Target, a metal-binding protein from Halosegnis: MRKQELLHVHALLAAVEQFCETTLDTEVDTETYERLRVRPNSIHASKRSHEDAVFALARALDESVTEPSASESVESTTELTAD

Starting antibody Fv, heavy chain (HC) and light chain (LC): VH: QVQLPESGPRLVKPSETLSLTCSVSGEPINGDDYSWTWIRQHPGKGLEWIGNILDDLEKFYSPSLKTRLTISIDTSKNQFYLRLNSATAADTAVYYCARIDQPSLYSSDGYRGMSVWGQGTTVTVSS VL: DIVMTQSPLSLPVTPGEPASISCRSSQSLEDKYGYIDIDWYLQKPGQSPQLLIYLDSNRASGVPDRFSGSGSGTYFTLKISRVEAEDVGVYYCMQTSGIPFTFGQGTKVEIK

The predicted pose of the binder on its target:
Amino acid sequence: MRKQELLHVHALLAAVEQFCETTLDTEVDTETYERLRVRPNSIHASKRSHEDAVFALARALDESVTEPSASESVESTTELTAD
Amino acid sequence: QVQLPESGPRLVKPSETLSLTCSVSGEPINGDDYSWTWIRQHPGKGLEWIGNILDDLEKFYSPSLKTRLTISIDTSKNQFYLRLNSATAADTAVYYCARIDQPSLYSSDGYRGMSVWGQGTTVTVSS
Amino acid sequence: DIVMTQSPLSLPVTPGEPASISCRSSQSLEDKYGYIDIDWYLQKPGQSPQLLIYLDSNRASGVPDRFSGSGSGTYFTLKISRVEAEDVGVYYCMQTSGIPFTFGQGTKVEIK
Repeated sequence: MRKQELLHVHALLAAVEQFCETTLDTEVDTETYERLRVRPNSIHASKRSHEDAVFALARALDESVTEPSASESVESTTELTAD
Repeated sequence: QVQLPESGPRLVKPSETLSLTCSVSGEPINGDDYSWTWIRQHPGKGLEWIGNILDDLEKFYSPSLKTRLTISIDTSKNQFYLRLNSATAADTAVYYCARIDQPSLYSSDGYRGMSVWGQGTTVTVSS
Repeated sequence: DIVMTQSPLSLPVTPGEPASISCRSSQSLEDKYGYIDIDWYLQKPGQSPQLLIYLDSNRASGVPDRFSGSGSGTYFTLKISRVEAEDVGVYYCMQTSGIPFTFGQGTKVEIK
């Protein structure tokens, strides 16, 4: 993957994380991403550093979806009570 | 111990190319853990960032210098270089090289600024 | 370009007393996680610059604990709790949040 394409993926994942927290009210554990201190606009950071940041974000997002609260148990209950 | 001596001609004539070398000792230049930087300081003035290089594909230049500027690296000599074409009196300055640490998931060492600097070399652009 | 404005530009000090230098950026250097892309350098007379503080508040290796950095948003401060004679020189803030990297104008600290 070219570095420019990687930077777009990084920015997209950062936007998805923001959307999860602000719109979906989903907590995302971004501790690993935060500790790296690499952001989509980090011009001093190498391609490897941005790859590490993308991996950290992707893992954090994946874990937020696979948690028990993400199983949508409330959704099942809501469907039963809709009538 | 890491050292970054700068070298090159002290006097450059107007319109000629300003060429400097930074020789890295005490560590290999070809790792992924660092990027390499040129900074200059005009007489009686503050510091100005010129550009960074990690390798031949990962370079960043100051926009004001970009059209005249080439930064390059030679891993076999453990050196990186500054070339500034069409020199003018405004390019008269002390030139420094410096090292920047790169963040990694596999290291507790993150960004730590420009942690190692060369001693600086004065370049005068004059007839 | 992000403009970094230092104040004061000249700071005469008495050894043993505190000193404070501020730096203001033309746009925020802080991300949503509270990381701040500002570094501080000291250039002692006749020497190369040396790193004092990175990412707002982290002291570089070998820097005495009398130096501290803090700030948020667009306003940042370097403090020296008790100035020593060896602390004279020109202090620079620098941002790495955008291209080009930019420095403040420098603050010259000298014994009065």

The site spans several target helices and the loops carrying R37 to R39 and I43 to S46. Initially, HC loops meet the target stretch around R48, while LC CDR-L1 faces target E17, R37 and R39. Numbering is sequential along each chain, and residues without an HC or LC label belong to the target.

All structures and outcomes here are computed, with no affinity measurements behind them. Each variant is compared with the parent sequence, the best design up to that point.

## Two aspartates

Problem: The HC D32 backbone hydrogen-bonds to R48, and LC D31 forms a salt bridge with R39. What do HC D32N and LC D31E do?

Solution: The pair is predicted to destabilize the complex. No reliable binding arrangement emerges, so neither the lost charge nor the longer acid can be singled out.

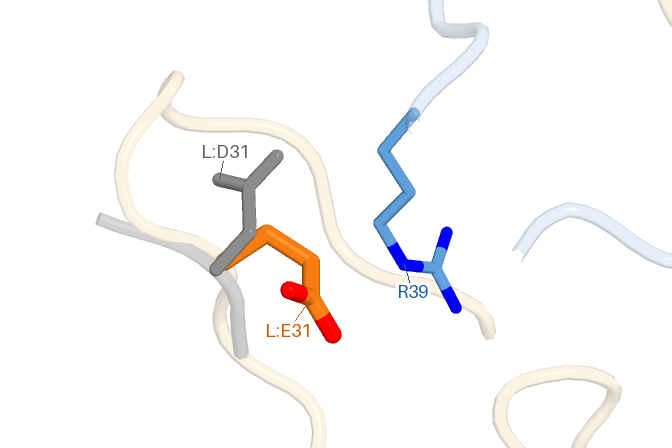
LC D31E near target R39, with the old side chain gray, the new one orange and target residues blue. Each close-up shows one of several predicted models, with close polar atoms joined by dashes; the text follows the consensus of the predictions, so the two can differ.

## Two leucines and a lysine

Problem: HC L54 rests on S46, HC L105 on L36 and D52, and LC K32 bonds with E17, Q18 and E21. How do HC L54H, HC L105S and LC K32H fare?

Solution: Destabilization is predicted, and the binder's placement is uncertain. Losing nonpolar surface, positive charge or both may be responsible.

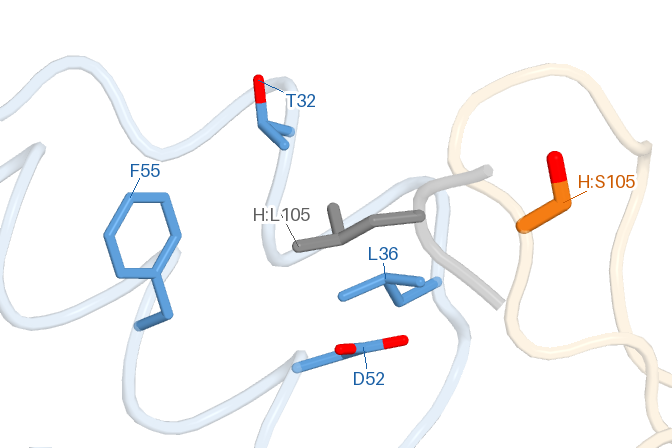
HC L105S overlaid on the parent complex, near target L36, D52 and F55.

## Light-chain rings

Problem: LC Y33 hydrogen-bonds to E17 and lies against target Y33, E34 and R39, while LC F101 covers I43 and H44. What follows from LC Y33L and LC F101L?

Solution: This variant is predicted to destabilize the complex greatly, and yields no dependable structure. Leucine offers neither a broad flat face nor a hydroxyl, which could matter at either position.

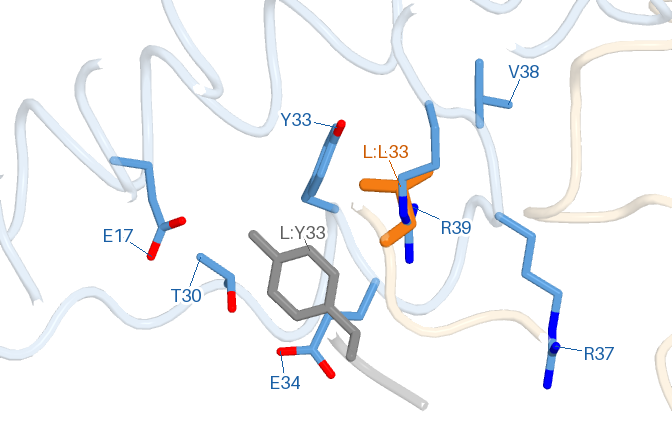
LC Y33L overlaid on the parent complex, near target E17, Y33, E34 and R39.

## Methionines at R37

Problem: LC Y35 and LC L55 both lean on R37. What happens with LC Y35M and LC L55M?

Solution: Predicted stability is essentially unchanged, and the parent sequence stays. Both methionines touch R37, and LC M35 adds R39, although HC E58 loses S46 and K47. Flexible nonpolar chains can apparently cover the arginine adequately.

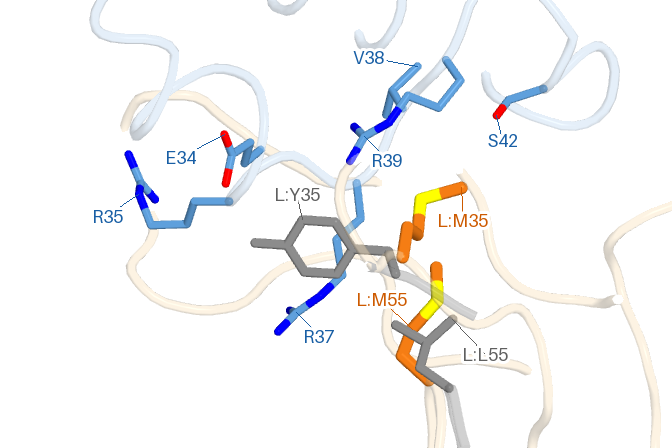
LC Y35M and LC L55M near target R37 and R39.

## The CDR-H3 proline

Problem: HC P103 sits against V38 and S49, its backbone hydrogen-bonding to R48 and S49. What is the effect of HC P103E?

Solution: The mutation is predicted to destabilize the complex. The resulting model is unreliable, but proline plausibly holds the loop in shape, and glutamate would put a charge beside nonpolar V38.

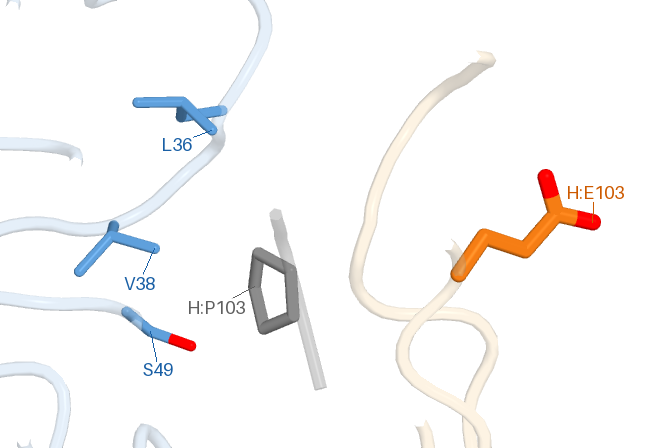
HC P103E overlaid on the parent complex, near target L36, V38 and S49.

## An isomer in CDR-L3

Problem: LC I99 contacts I43. What does LC I99L change?

Solution: It is predicted to stabilize the complex and enters the parent sequence. Leucine touches both I43 and H44. HC F60 gains H44 and HC P103 gains L36, while HC Q102 lets go of H44 and A45. Branching farther from the backbone probably suits this loop's shape.

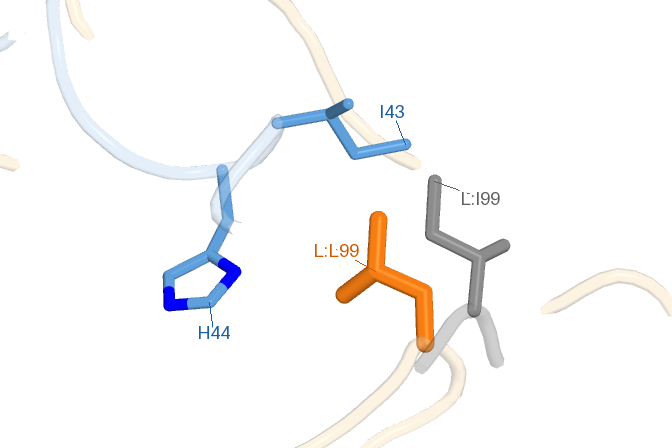
LC I99L beside target I43 and H44.

## Heavy-chain glutamates

Problem: HC D32 now holds R48 through packing, a salt bridge and a backbone hydrogen bond, and HC Y111 has no persistent target contact. How do HC D32E and HC Y111E perform?

Solution: Together they are predicted to stabilize the complex, and both are kept. HC E32 only grazes R48 and HC E111 has no lasting partner, so their own contacts do not explain the gain. Elsewhere, HC D55 and HC D56 gain hydrogen bonds to S46 and K47, and HC S108 reaches L36.

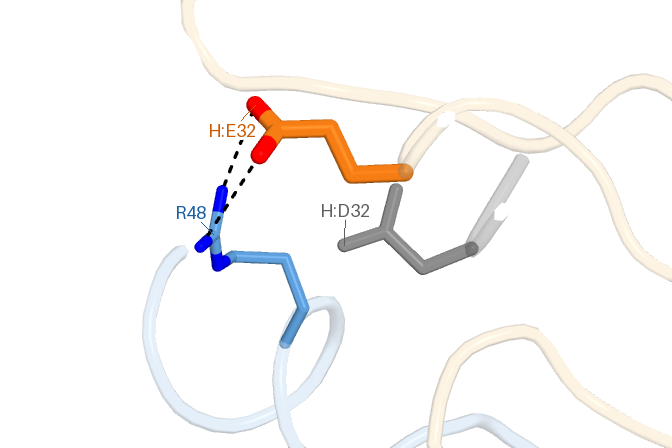
HC D32E beside target R48.

## Histidine in CDR-L1

Problem: LC Y35 now lies across E34, R35 and R37. What does LC Y35H do?

Solution: A large destabilization is predicted. Histidine touches R37 and R39 instead, the binder shifts, and HC D55 and HC D56 lose their hydrogen bonds. The small polar ring may cover R37 less well than tyrosine or methionine.

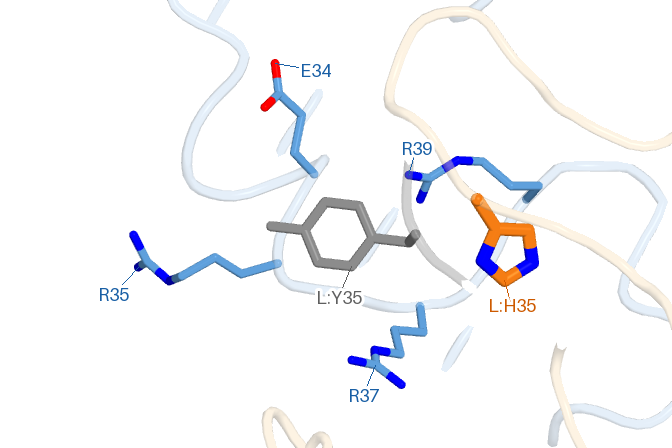
LC Y35H near target E34, R35, R37 and R39.

## Glutamate with histidine

Problem: HC Q102 only brushes S46 and S49, and LC Y35 spans E34, R35 and R37. What if HC Q102E accompanies LC Y35H?

Solution: The variant is predicted to destabilize the complex severely. HC E102 hydrogen-bonds to both serines, but LC H35 retains only R37 and the binder again moves. Histidine is the likely cause, since it does comparable harm alone.

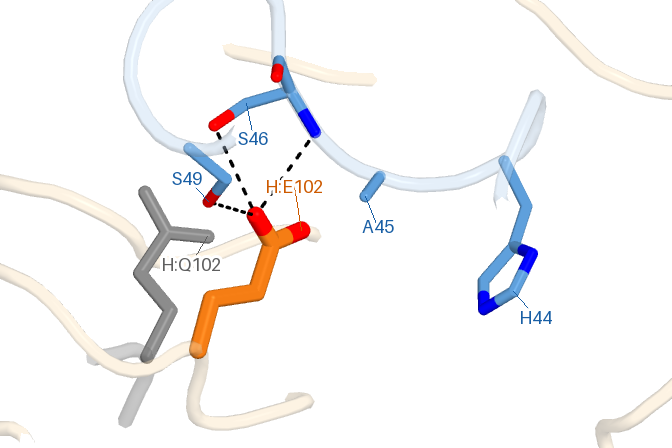
HC Q102E near target S46 and S49.

## Larger side chains in the third loops

Problem: HC S104 skims L36 and D52, and LC L99 rests on H44. What comes of HC S104V and LC L99F?

Solution: The prediction is a marked destabilization. Valine finds no stable contact, phenylalanine meets I43 instead of H44, and HC F60 also loses H44 as the binder shifts. Extra bulk at either position may disturb the fit.

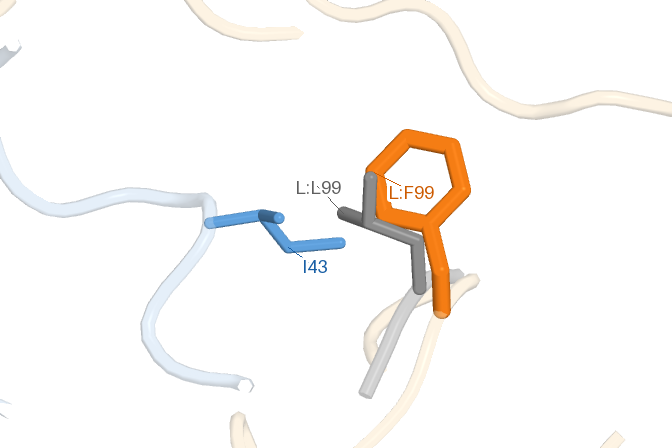
LC L99F near target I43, with the parent overlaid on the variant complex.

## Three substitutions along the loops

Problem: HC R112 hydrogen-bonds to the R35 and L36 backbone, LC D37 pairs with target R37, and LC L99 touches H44. How do HC R112S, LC D37N and LC L99A fare?

Solution: They are predicted to destabilize the complex substantially, leaving no trustworthy arrangement. Each removes reach, charge or packing surface, but their shares cannot be separated.

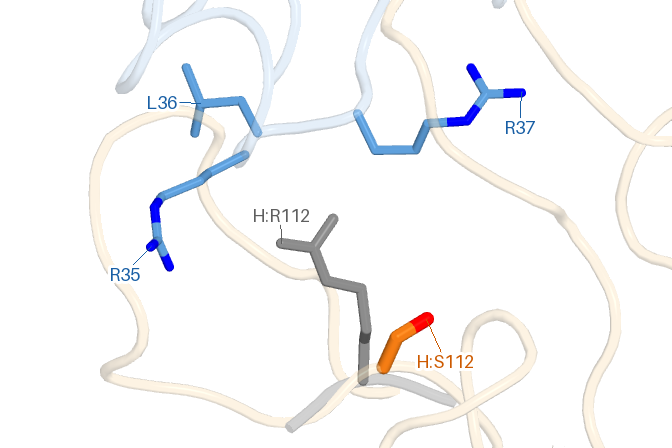
HC R112S overlaid on the parent complex, near target R35, L36 and R37.

## Exchanging rings and charges

Problem: HC R112 bonds to the R35 and L36 backbone, LC Y33 lies on target Y33, E34 and R39, and LC Y35 covers E34, R35 and R37. What do HC R112Y, LC Y33E and LC Y35K bring?

Solution: The complex is predicted to be destabilized. HC Y112 trades the backbone bonds for contact with R37, LC E33 keeps only R39, and LC K35 sits against R37 and R39. Lost ring packing, lost bonds and like-charge repulsion could all contribute.

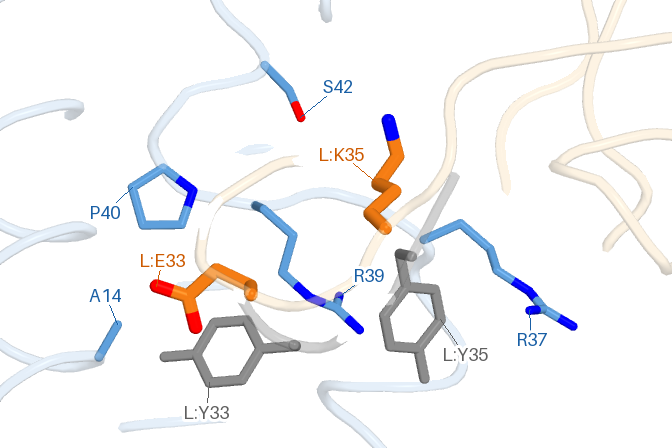
LC Y33E and LC Y35K near target R37 and R39, with the parent overlaid on the variant complex.

## Neighbors facing R35

Problem: HC S108 touches R35 and L36, and HC D109 forms a salt bridge with R35. What is the result of HC S108R and HC D109L?

Solution: Predicted stability stays about level, and the parent sequence is retained. Neither new residue keeps hold of the target, while HC E32 settles on R48 and HC Q102 on S46. The salt bridge may be dispensable, or those gains may offset it.

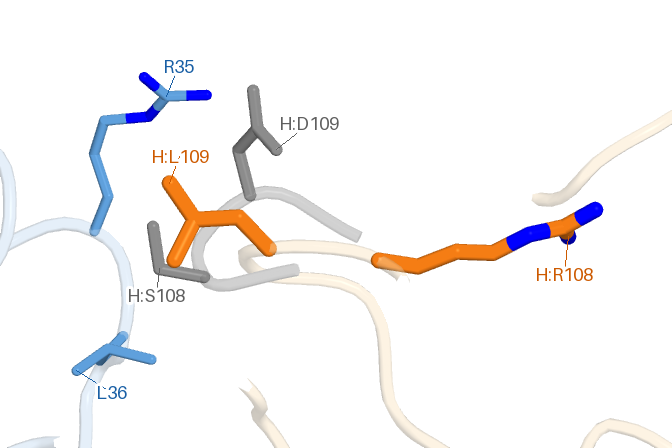
HC S108R and HC D109L near target R35 and L36, with the parent overlaid on the variant complex.

## Three heavy-chain positions

Problem: HC E32 grazes R48, while HC S108 packing and HC R112 hydrogen bonds engage R35 and L36. What about HC E32D, HC S108Q and HC R112Y?

Solution: This combination is predicted to destabilize the complex. HC D32 rests on R48, but the other new residues make no lasting contact. Every variant replacing HC R112 does worse, suggesting that its backbone bonds matter, though it is never changed alone.

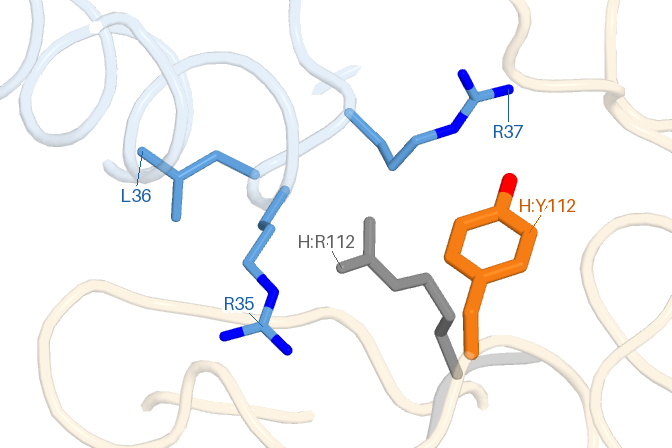
HC R112Y near target R35, L36 and R37.

## Both third loops

Problem: HC Q102 brushes S46 and S49, HC S108 touches R35 and L36, and the LC T96 backbone hydrogen-bonds to H44. How do HC Q102E, HC S108L and LC T96S perform?

Solution: The trio is predicted to stabilize the complex and is carried forward. HC E102 hydrogen-bonds to S49 and the S46 backbone, HC L108 spreads over T32, R35 and L36, and LC S96 preserves the H44 bond. A stronger hydrogen-bond acceptor and added nonpolar surface may both help.

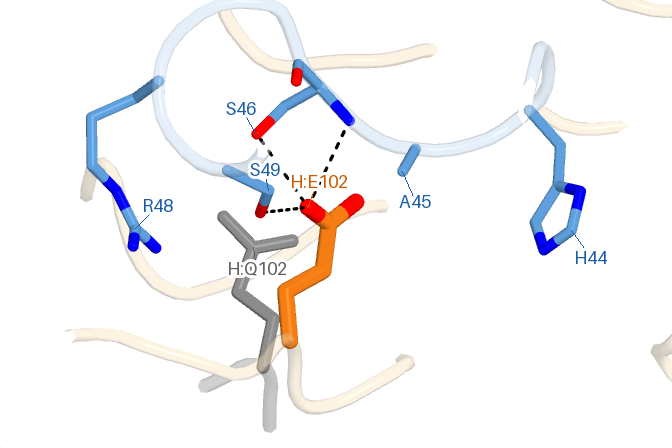
HC Q102E near target S46, R48 and S49.

## Three aromatic positions

Problem: HC F60 covers I43 and H44. LC Y33 bonds to E17 and lies on target Y33, E34 and R39, while LC Y35 spans E34, R35 and R37. What do HC F60L, LC Y33W and LC Y35R do?

Solution: Strong destabilization is predicted. HC L60 loses I43, and LC W33 reaches A14 but loses the E17 bond. LC R35 hydrogen-bonds to S42 and the R37 backbone, yet brings positive charge close to R39. Repulsion and lost contacts probably outweigh the new bonds.

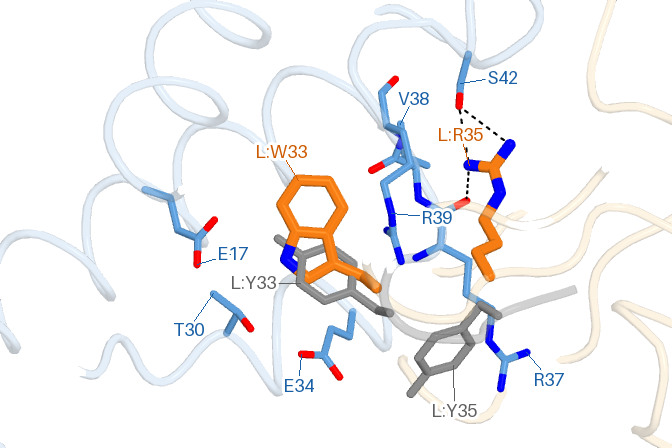
LC Y33W and LC Y35R near target E17, R37, R39 and S42.

## Away from the target

Problem: Neither HC K59 nor LC I38 contacts the target consistently. What happens with HC K59A and LC I38L?

Solution: No appreciable change in stability is predicted, and neither is adopted. Both positions remain out of contact, which likely explains the tolerance.

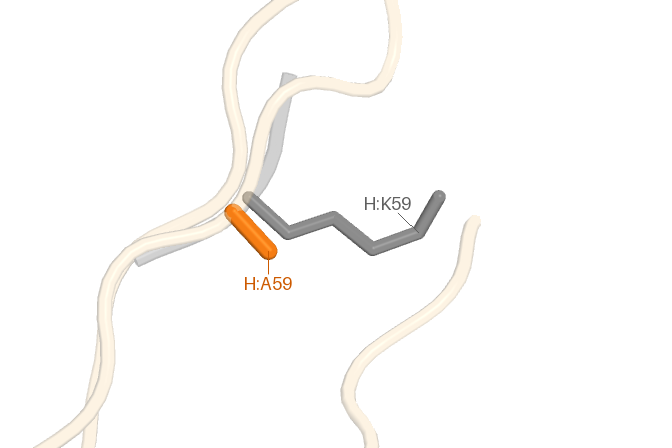
HC K59A, with no target residue near enough to draw.

## Smaller side chains

Problem: HC D109 forms a salt bridge with R35, and LC I36 has only glancing contact with R37. What follows from HC D109G and LC I36V?

Solution: The pair is predicted to stabilize the complex, and both mutations are kept. Glycine hardly meets R35, but the LC V36 backbone hydrogen-bonds to R37 and LC Y35 bonds to E34. CDR-L1 may seat better, though neither mutation can be credited separately.

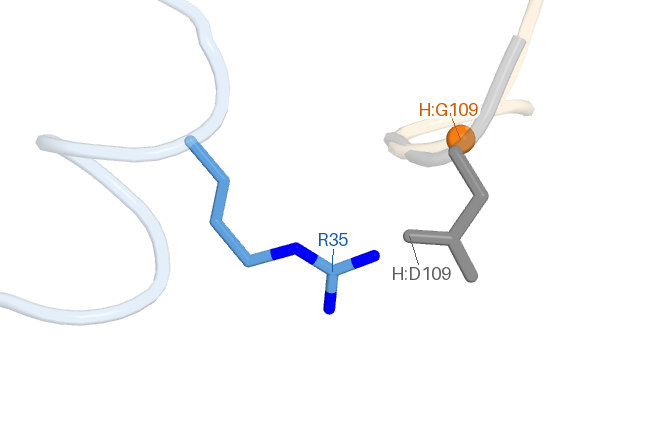
HC D109G near target R35.

## What the target wants

The best design overall, predicted to form a much more stable complex than the start, is: VH: QVQLPESGPRLVKPSETLSLTCSVSGEPINGEDYSWTWIRQHPGKGLEWIGNILDDLEKFYSPSLKTRLTISIDTSKNQFYLRLNSATAADTAVYYCARIDEPSLYSLGGERGMSVWGQGTTVTVSS VL: DIVMTQSPLSLPVTPGEPASISCRSSQSLEDKYGYVDIDWYLQKPGQSPQLLIYLDSNRASGVPDRFSGSGSGTYFTLKISRVEAEDVGVYYCMQSSGLPFTFGQGTKVEIK

It carries HC D32E, HC Q102E, HC S108L, HC D109G, HC Y111E, LC I36V, LC T96S and LC I99L.

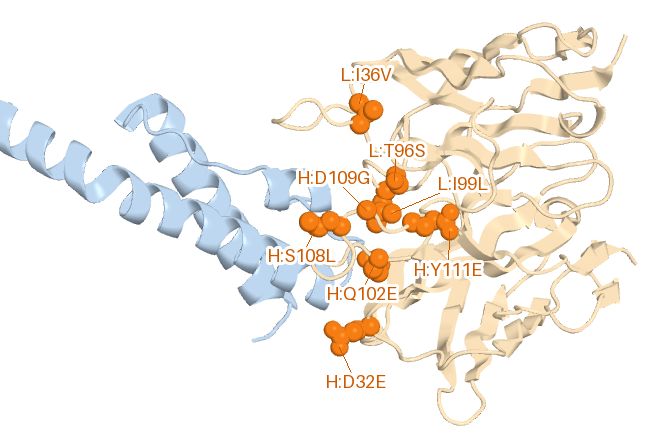
The final complex, with the target pale blue, the binder pale orange and side chains differing from the start as orange spheres.

The predictions favor nonpolar cover on two patches: HC P103, HC L105 and HC L108 around L36, and HC F60, LC L99 and LC F101 on the I43 and H44 loop. They also favor LC Y33 and LC Y35 lying along E34, R37 and R39, with methionine tolerated in place of LC Y35.

Complementary charges surround this packing. HC D33, HC E58, LC D31 and LC D37 meet R48, K3, R39 and R37 respectively, and LC K32 meets E17. HC E102 accepts hydrogen bonds from S46 and S49, and HC R112 reaches the R35 and L36 backbone. A salt bridge to R35 appears optional.

The clearest changes to avoid, each tested alone, are LC Y35H and HC P103E. Combined variants also argue, less directly, against positive charge at LC 35, a much larger or smaller residue at LC 99, and replacing LC Y33 or HC R112.